Target, a divalent cation transporter or one domain of it: MPTVYITAPSDVADEIARTLVEERLAACVNRVDCESTYRWDGAIHEDEEEILLAKTTEECYSALVEHVEALHPYDVPCIERFDETGVLDAFAAWREESVEPSDS

Starting binder, a nanobody (VHH) of 119 residues: QVQLVESGGGLVQAGGSLRLSCAASGSVSSKNNMGWYRQAPGKQRELVATIKYNGIIYYADSVKGRFTISRDNAKNTVYLQMNSLKPEDTAVYYCRHIDIYFPRADIYWGQGTQVTVSS

Predicted complex (target, then binder):
């Protein structure tokens, strides 16, 4: 089962999280405030943003990424997939019931 | 510093059409995304459509095939052509503008324009 890791500015993070749950592409999305340090244009920058952890299924994964790409302000957004090696059975069942594959 | 001016709202009968406009002025980034949101009374604000500066478009399922988003980059204006309007489309429609200065994005909202679709 994939958890999808996304970073975004806070206002956009809210919109992405709401859209993914409303359209049943993720069962839930955790939002975590973070501070990022990165190199850009020859300098070191520090900014505040949010981490999104989207709990989805294999069947919804491609549609989830497509929606995030369309909503995200950046051309190359941070979207990373973590394949879970184990999930509590009841949580996995709830996740499956909470999402709707695009061609179901 | 961006100011947004929305126009084109009004009263229309079901099956009718309206065209919303939102002009952005001030220090507008060449990399900017624009979009439309709506909020009906007693409901949460919902995404309607967005268009990125690189041409990528998103539509909410409820409006696909009926609404068309477009932009005029020379005027920094986004449009929403709304066809086949239904009473459930009645809402205040808000323009949203995202100025992108990677790794930052500045977000601006319009004041809203009322759209009322009578049966």
């Amino acid at each position: 089962m994939p958890t999808v890791y996304i970073t975004a500015p806070s206002d956009v993070a809210d919109e992405i999280a709401r859209t993914l749950v409303e359209e049943r592409l993720a069962a839930c999305v955790n939002r975590v405030d973070c501070e990022s340090t990165y190199r850009w244009d020859g300098a070191i920058h520090e900014d505040e943003e949010e981490i999104l952890l989207a709990k989805t299924t294999e069947e919804c994964y491609s549609a989830l990424v497509e929606h995030v790409e369309a909503l995200h302000p950046y051309d190359v957004p941070c979207i990373e997939r973590f394949d879970e090696t184990g999930v509590l059975d009841a949580f996995a069942a709830w996740r499956e019931e909470s999402v709707e594959p695009s061609d179901s | 510093q961006v100011q947004l001016v929305e126009s084109g709202g009004g009263l229309v009968q079901a099956g009718g059409s309206l065209r919303l406009s939102c002009a952005a002025s001030g220090s507008v980034s060449s990399k900017n995304n624009m979009g439309w949101y709506r909020q009906a009374p007693g409901k949460q604000r919902e995404l309607v459509a967005t268009i990125k500066y690189n041409g990528i478009i998103y539509y909410a399922d409820s409006v696909k095939g009926r609404f068309t988003i477009s932009r005029d980059n020379a005027k920094n204006t986004v449009y929403l052509q709304m066809n086949s309007l239904k009473p459930e489309d009645t809402a205040v429609y808000y323009c949203r503008h995202i100025d992108i200065y990677f790794p930052r994005a500045d977000i601006y909202w319009g004041q809203g324009t009322q759209v009322t679709v009578s049966s």

The site combined helix, strand and loop. The target's helices contributed E15, R18, T19 and E23, along with H67, E69, A70 and L71, and its strands contributed Y38, W40 and D47. Loops supplied P9, D11, V12 and the stretch H72, P73, Y74 and D75. Residues are numbered sequentially along each chain, without an antibody numbering scheme.

Nothing was tested at the bench, and all structures and effects on binding came from a model. Each step added mutations to the best design so far, called the reference. The first reference was the starting nanobody, which could not be placed on the target with confidence.

## Step 1: Positions 50, 52 and 103

With T50G/K52Y/P103I, the binder was predicted to bind the target less strongly. In CDR2, the mutations removed a small polar side chain and exchanged a positive charge for an aromatic ring. In CDR3, they replaced a rigid proline with a branched aliphatic residue. Neither design had a reliable pose, so no contact could account for the difference, and the starting sequence remained the reference.

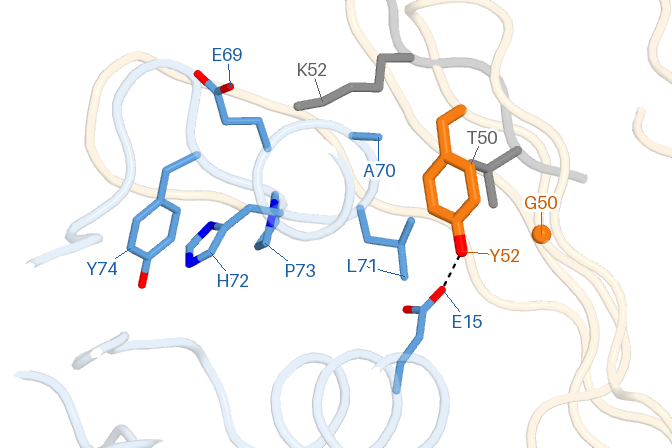
K52Y and T50G are shown with target E15 and E69 through Y74, with old side chains in gray, new ones in orange and target residues in blue. Here and below, any dashes link polar atoms that lie close in one sampled model; only those that persist from model to model count as bonds in the text.

## Step 2: Positions 52, 54 and 104

The K52H/N54H/R104I variant's predicted engagement with the target faded. It gave up positive charges in CDR2 and CDR3, which might matter at a site rich in acidic residues. With the placement still uncertain, that explanation was only a conjecture, and the mutations were dropped.

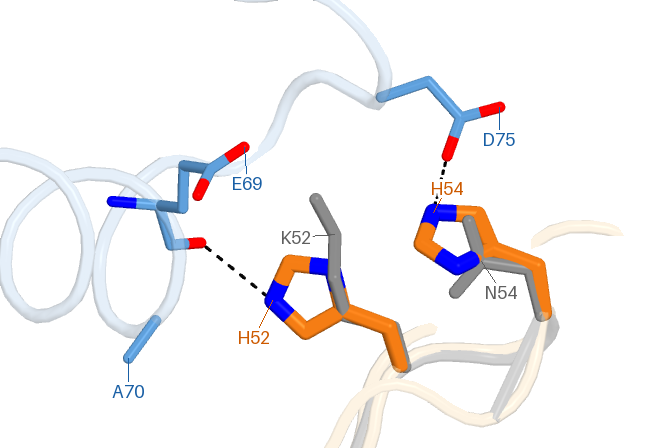
K52H and N54H are shown with target E69, A70 and D75, with the old binder laid onto the new pose.

## Step 3: Position 58

Y58H, set against the reference, was weaker in the prediction. Histidine kept an aromatic ring at this CDR2 position but made it smaller and more polar. Once more there was no dependable pose from which to read a cause, and tyrosine stayed.

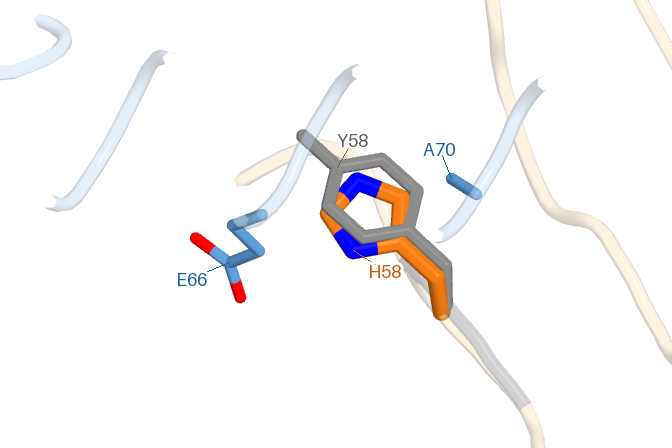
Y58H is shown with target E66 and A70, with the old binder laid onto the new pose.

## Step 4: Position 58 again

Given Y58W, the binder was expected to bind more strongly. A credible pose emerged, with the indole lying against target T19, H67, A70 and L71. These helical residues offered a largely nonpolar patch, which plausibly suited a broad hydrophobic ring better than histidine or the hydroxyl-bearing tyrosine. The variant became the reference.

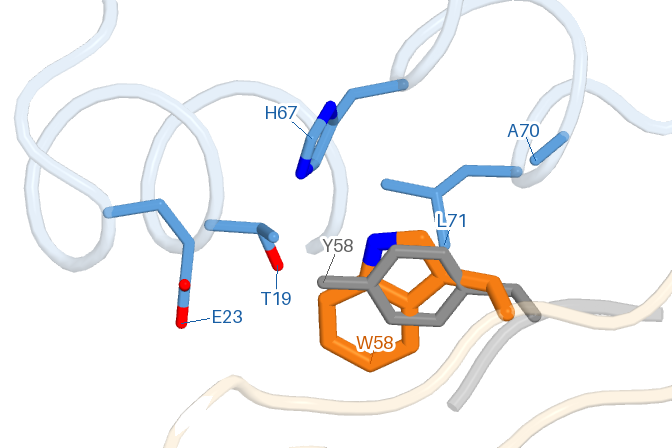
Y58W is shown with target T19, E23, H67, A70 and L71.

## Step 5: Position 98

The I98V variant's modelled engagement fell sharply. The binder's I98, in CDR3, had only grazed target V12 and P73, yet shortening it by one carbon left the complex without a trustworthy pose. Such light contacts did not explain so large a loss. Isoleucine may have helped to support the loop, and it was kept.

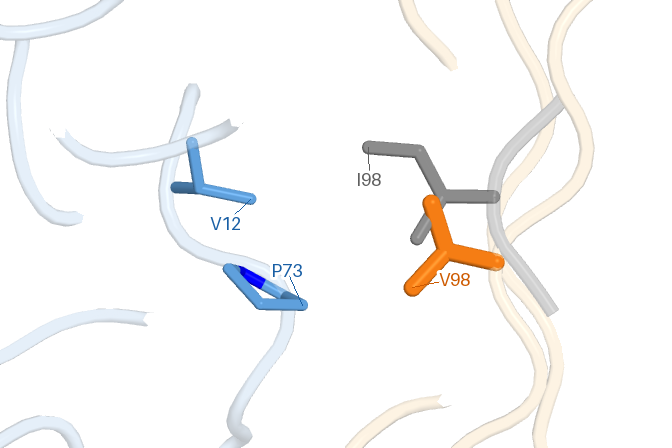
I98V is shown with target V12 and P73.

## Step 6: Position 33

N33W was computed to be far weaker than the reference. The binder's N33, in CDR1, had sat at the edge of contact with target H72 and P73, and with tryptophan the pose became uncertain. The likely reading was that the position had too little room for an indole, since a lightly touching residue need not border an empty cavity. The mutation was discarded.

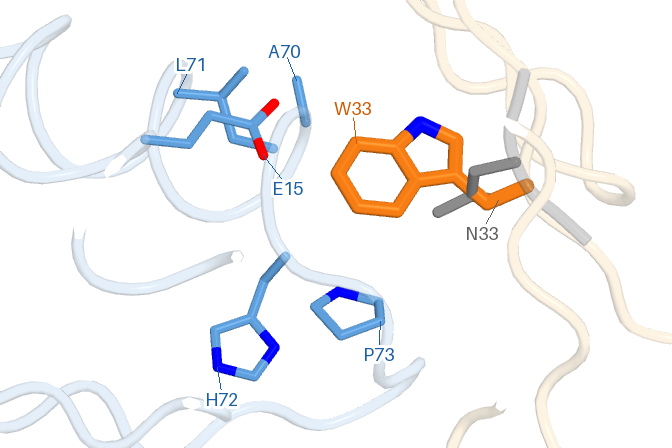
N33W is shown with target E15, A70, L71, H72 and P73.

## Step 7: Position 100

Carrying I100G, the binder was predicted to hold the target less strongly. Its I100, in CDR3, had rested against the rings of target P73 and Y74. Glycine removed that nonpolar surface and allowed the backbone more freedom, either of which could explain why the model no longer settled on a pose. The reference was unchanged.

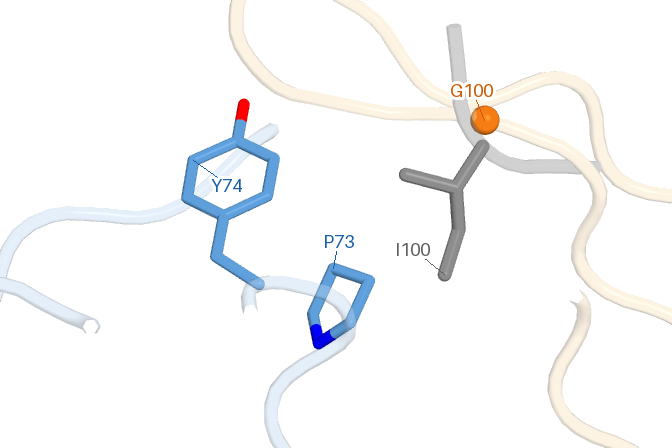
I100G is shown with target P73 and Y74.

## Step 8: Positions 33, 96 and 103

The N33F/R96H/P103I variant's predicted engagement dropped steeply, and its placement became unreliable. In the reference, binder R96 had formed a salt bridge with target E15, while binder P103 lay against target Y38 and hydrogen-bonded through its backbone to Y74. Histidine, shorter and mostly neutral, was a poor substitute for arginine in an ion pair. However, phenylalanine also put bulk back at position 33, and the proline was gone, so no single mutation could be blamed. None was retained.

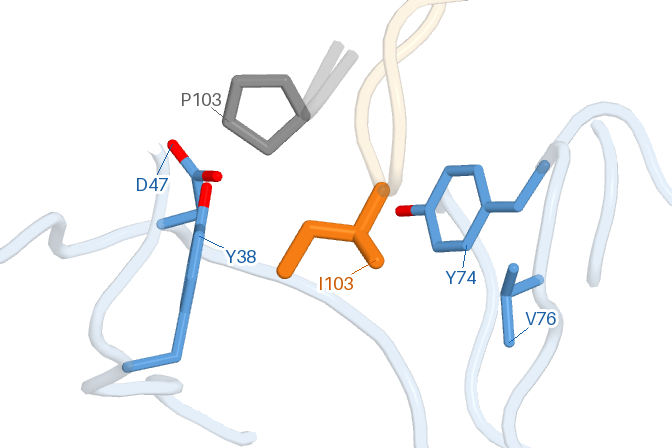
P103I is shown with target Y38, D47, Y74 and V76.

## Step 9: Position 105

A105I, compared with the reference, was far stronger in the model. The alanine in CDR3 had made only glancing contact with target P9 and Y74, whereas isoleucine fitted against P9 and P73. Proline rings are good partners for an aliphatic side chain, and the longer residue appeared to fill space between these target loops that a methyl group could not. The new reference carried Y58W/A105I.

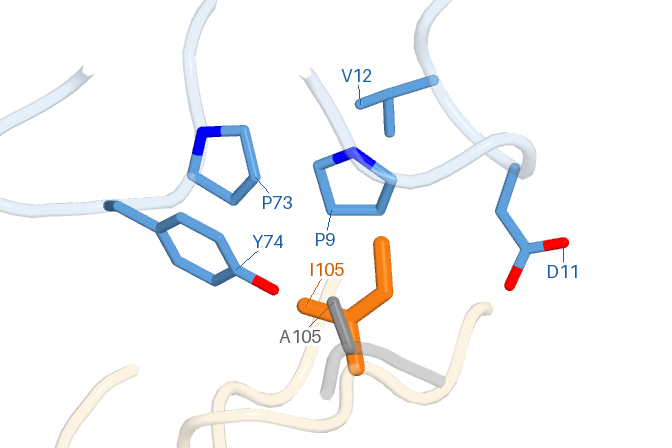
A105I is shown with target P9, D11, V12, P73 and Y74.

## Step 10: Positions 56, 98 and 100

With I56H/I98M/I100Y, the binder was expected to bind much less strongly. Its I56, in CDR2, had covered target A70, but histidine only brushed E69. Methionine at 98 traded a faint touch on target V12 for firmer contact with P73, while tyrosine at 100 kept Y74 and lost P73.

Elsewhere, binder D61 lost its backbone hydrogen bond to target E23, and binder F102 came away from target Y74. Losses so far apart suggested that the whole nanobody had shifted, though the responsible mutation could not be identified. The set was rejected.

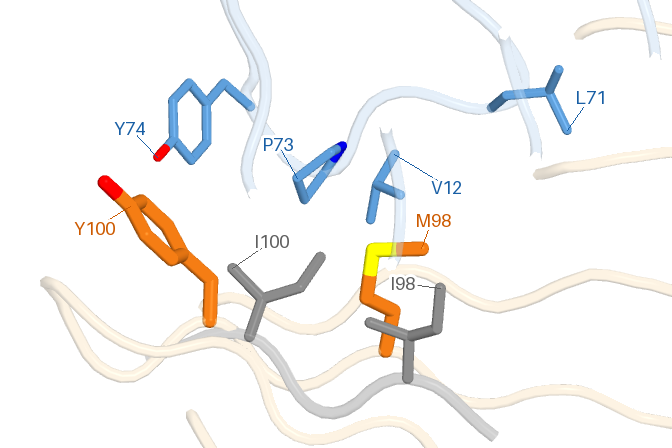
I100Y and I98M are shown with target V12, L71, P73 and Y74.

## Step 11: Positions 50, 102 and 103

The T50F/F102W/P103L variant's computed engagement declined severely, leaving no convincing pose. Binder T50 had lightly met target A70 and L71, F102 had nestled against target W40 and Y74, and P103 had supplied its Y38 contact and backbone bond to Y74. All the replacements were larger, so crowding was a reasonable inference, as was a change in loop shape without the proline. The reference stood.

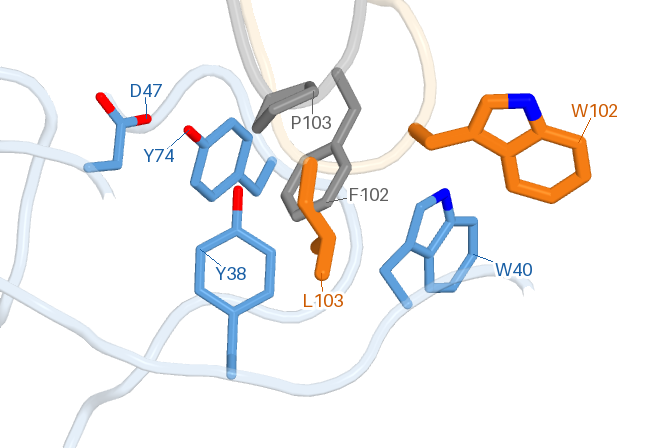
P103L and F102W are shown with target Y38, W40, D47 and Y74.

## Step 12: Positions 58, 59 and 100

W58F/Y59E/I100V was predicted to be stronger than the reference. Phenylalanine at 58 kept the tryptophan's contacts with target T19, E23, H67 and L71, giving up only A70. Valine at 100 still lay against target P73 and Y74. In CDR2, Y59 had made no consistent contact, and the glutamate replacing it just reached target E23, an unpromising partner of like charge.

These contacts did not explain the gain or assign it to one mutation. They did suggest that somewhat smaller hydrophobic residues could serve at 58 and 100. All three mutations passed into the reference.

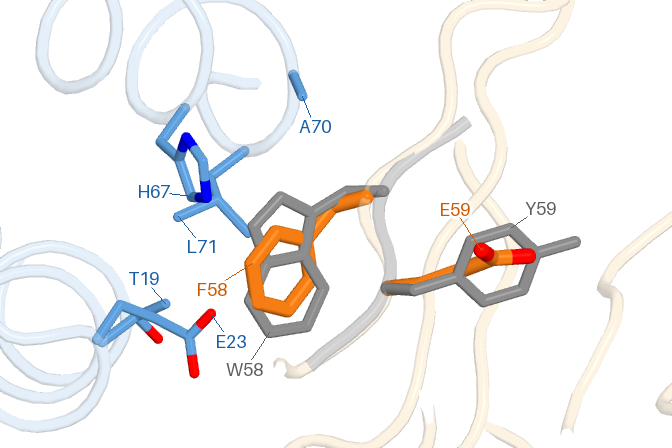
W58F and Y59E are shown with target T19, E23, H67, A70 and L71.

## Step 13: Position 103

Once P103K was introduced, the binder was modelled as binding less strongly. Proline had by now come to rest against target D47. Lysine lay along Y38 and Y74 instead, keeping the backbone hydrogen bond to Y74 but forming no salt bridge with D47. Binder K31 gained contact with target D75, and binder K52 bonded to the backbone of Y74, but F102 lost its hold on that tyrosine. Proline may therefore have shaped the loop so as to present the neighboring ring, and it was retained.

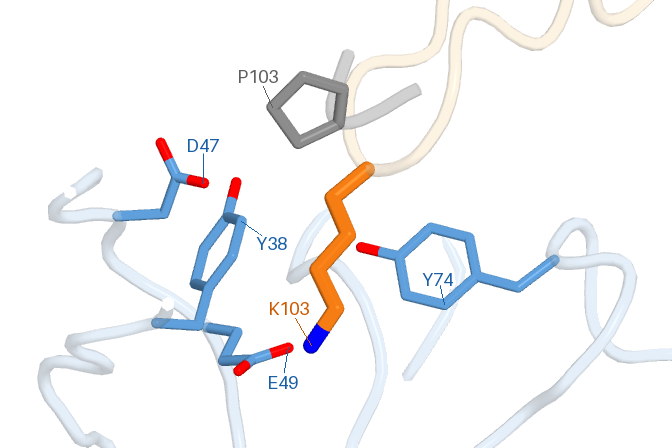
P103K is shown with target Y38, D47, E49 and Y74.

## Step 14: Position 105 again

The I105A variant's expected engagement weakened greatly. Alanine still reached target P73 but lost P9, and a new contact between binder P103 and target Y38 did not compensate. This reversal mirrored step 9 in a different background, supporting the inference that the side chain needed to span both target prolines. Isoleucine remained.

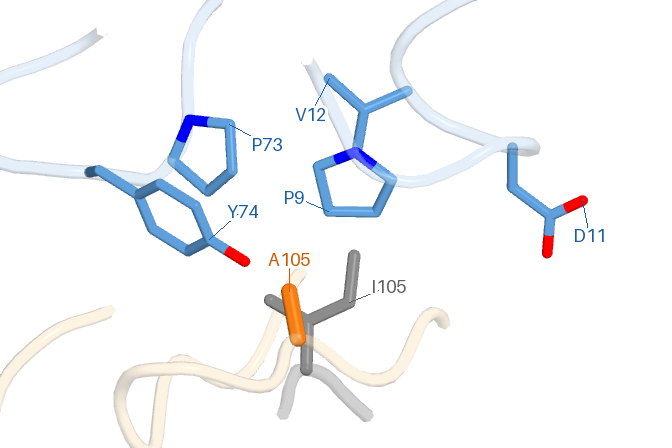
I105A is shown with target P9, D11, V12, P73 and Y74.

## Step 15: Positions 53, 98 and 102

Y53N/I98V/F102P came out far weaker than the reference in the prediction. Binder Y53, in CDR2, had hydrogen-bonded to target D75, whereas the shorter asparagine made no lasting contact. Valine at 98 lost the light touch on target V12. F102 had engaged the target's aromatic cluster of Y38, W40 and Y74, of which proline reached only W40.

Binder N33 and K52 gained hydrogen bonds to the target backbone at P73 and Y74, respectively, and binder P103 met Y38, but these additions evidently fell short. Since I98V alone had been costly earlier, the lost aromatic contacts could not take all the blame. The variant was set aside.

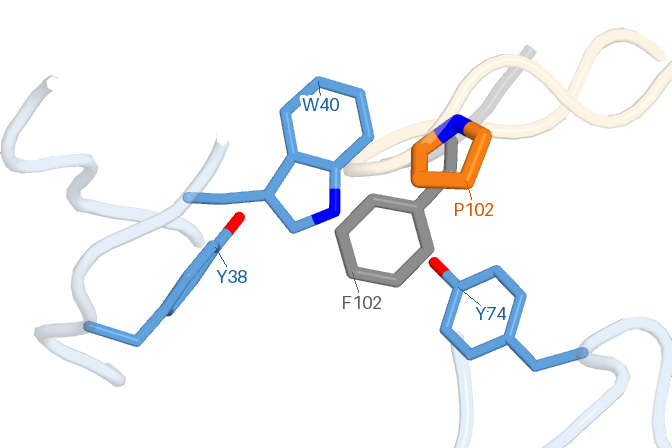
F102P is shown with target Y38, W40 and Y74.

## Step 16: Positions 102, 103 and 105

With F102Q/P103T/I105D, the binder was predicted to bind far less strongly. Glutamine stayed against target Y38 and Y74 but lost W40. Threonine met target Y38, giving up both the D47 contact and the backbone bond to Y74. Aspartate lost target P73 and only skimmed P9. Together, the mutations presented polar groups to a surface of aromatic and proline rings, probably costing both hydrophobic burial and loop shape. They were not adopted.

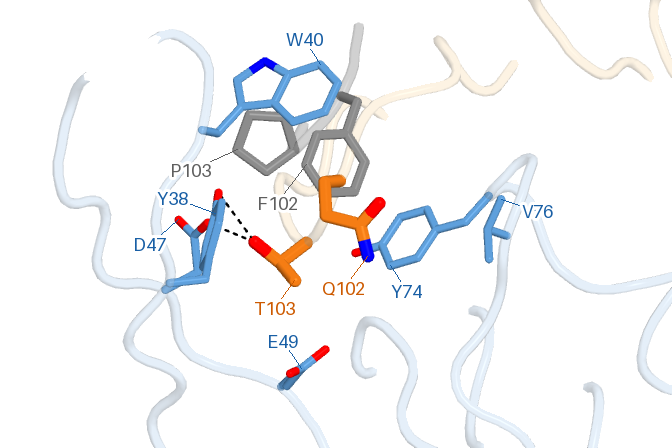
F102Q and P103T are shown with target Y38, W40, D47, E49, Y74 and V76.

## The resulting design

The best design was the reference established in step 12: QVQLVESGGGLVQAGGSLRLSCAASGSVSSKNNMGWYRQAPGKQRELVATIKYNGIIFEADSVKGRFTISRDNAKNTVYLQMNSLKPEDTAVYYCRHIDVYFPRIDIYWGQGTQVTVSS

It differed from the start by Y58F/Y59E/I100V/A105I, had a confidently modelled interface, and was predicted to bind far more strongly.

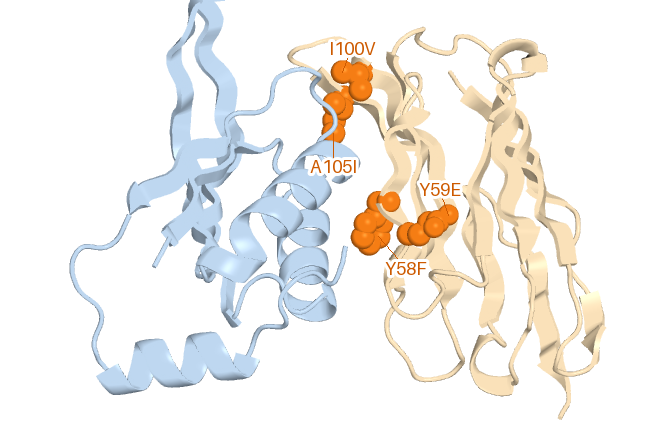
The whole final complex is shown with the target in pale blue, the binder in pale orange and the side chains that differ from the start as orange spheres.

## What the target asked of a binder

The predictions favored hydrophobic side chains matched in size to two patches. On the target's helices, binder position 58 did best with phenylalanine or tryptophan against T19, H67 and L71, with I56 covering target A70 nearby. On the loops and strands, the preferred CDR3 had isoleucine at 105 across target P9 and P73, valine or isoleucine at 100 against P73 and Y74, and F102 in the aromatic cluster. Binder P103 and I98 appeared to support this arrangement, and I107 lay against target D11.

Polar contacts completed the modelled interface, although none was tested by itself. Binder R96 and Y37 engaged target E15, with L47 alongside, and binder K31 and Y53 engaged D75. Binder K52 bonded to the target backbone at E69 and H72, and Q44 to target R18. The backbone of binder D61 bonded to target E23, despite their like charges.

The predictions argued against a bulky ring at binder position 33, histidine at 58, shortening 98 or 105, and glycine at 100. Every variant that replaced P103 also fared worse, as did the combination that made 102, 103 and 105 polar. New contacts elsewhere did not rescue designs that had loosened their hold on the target's prolines and aromatic rings.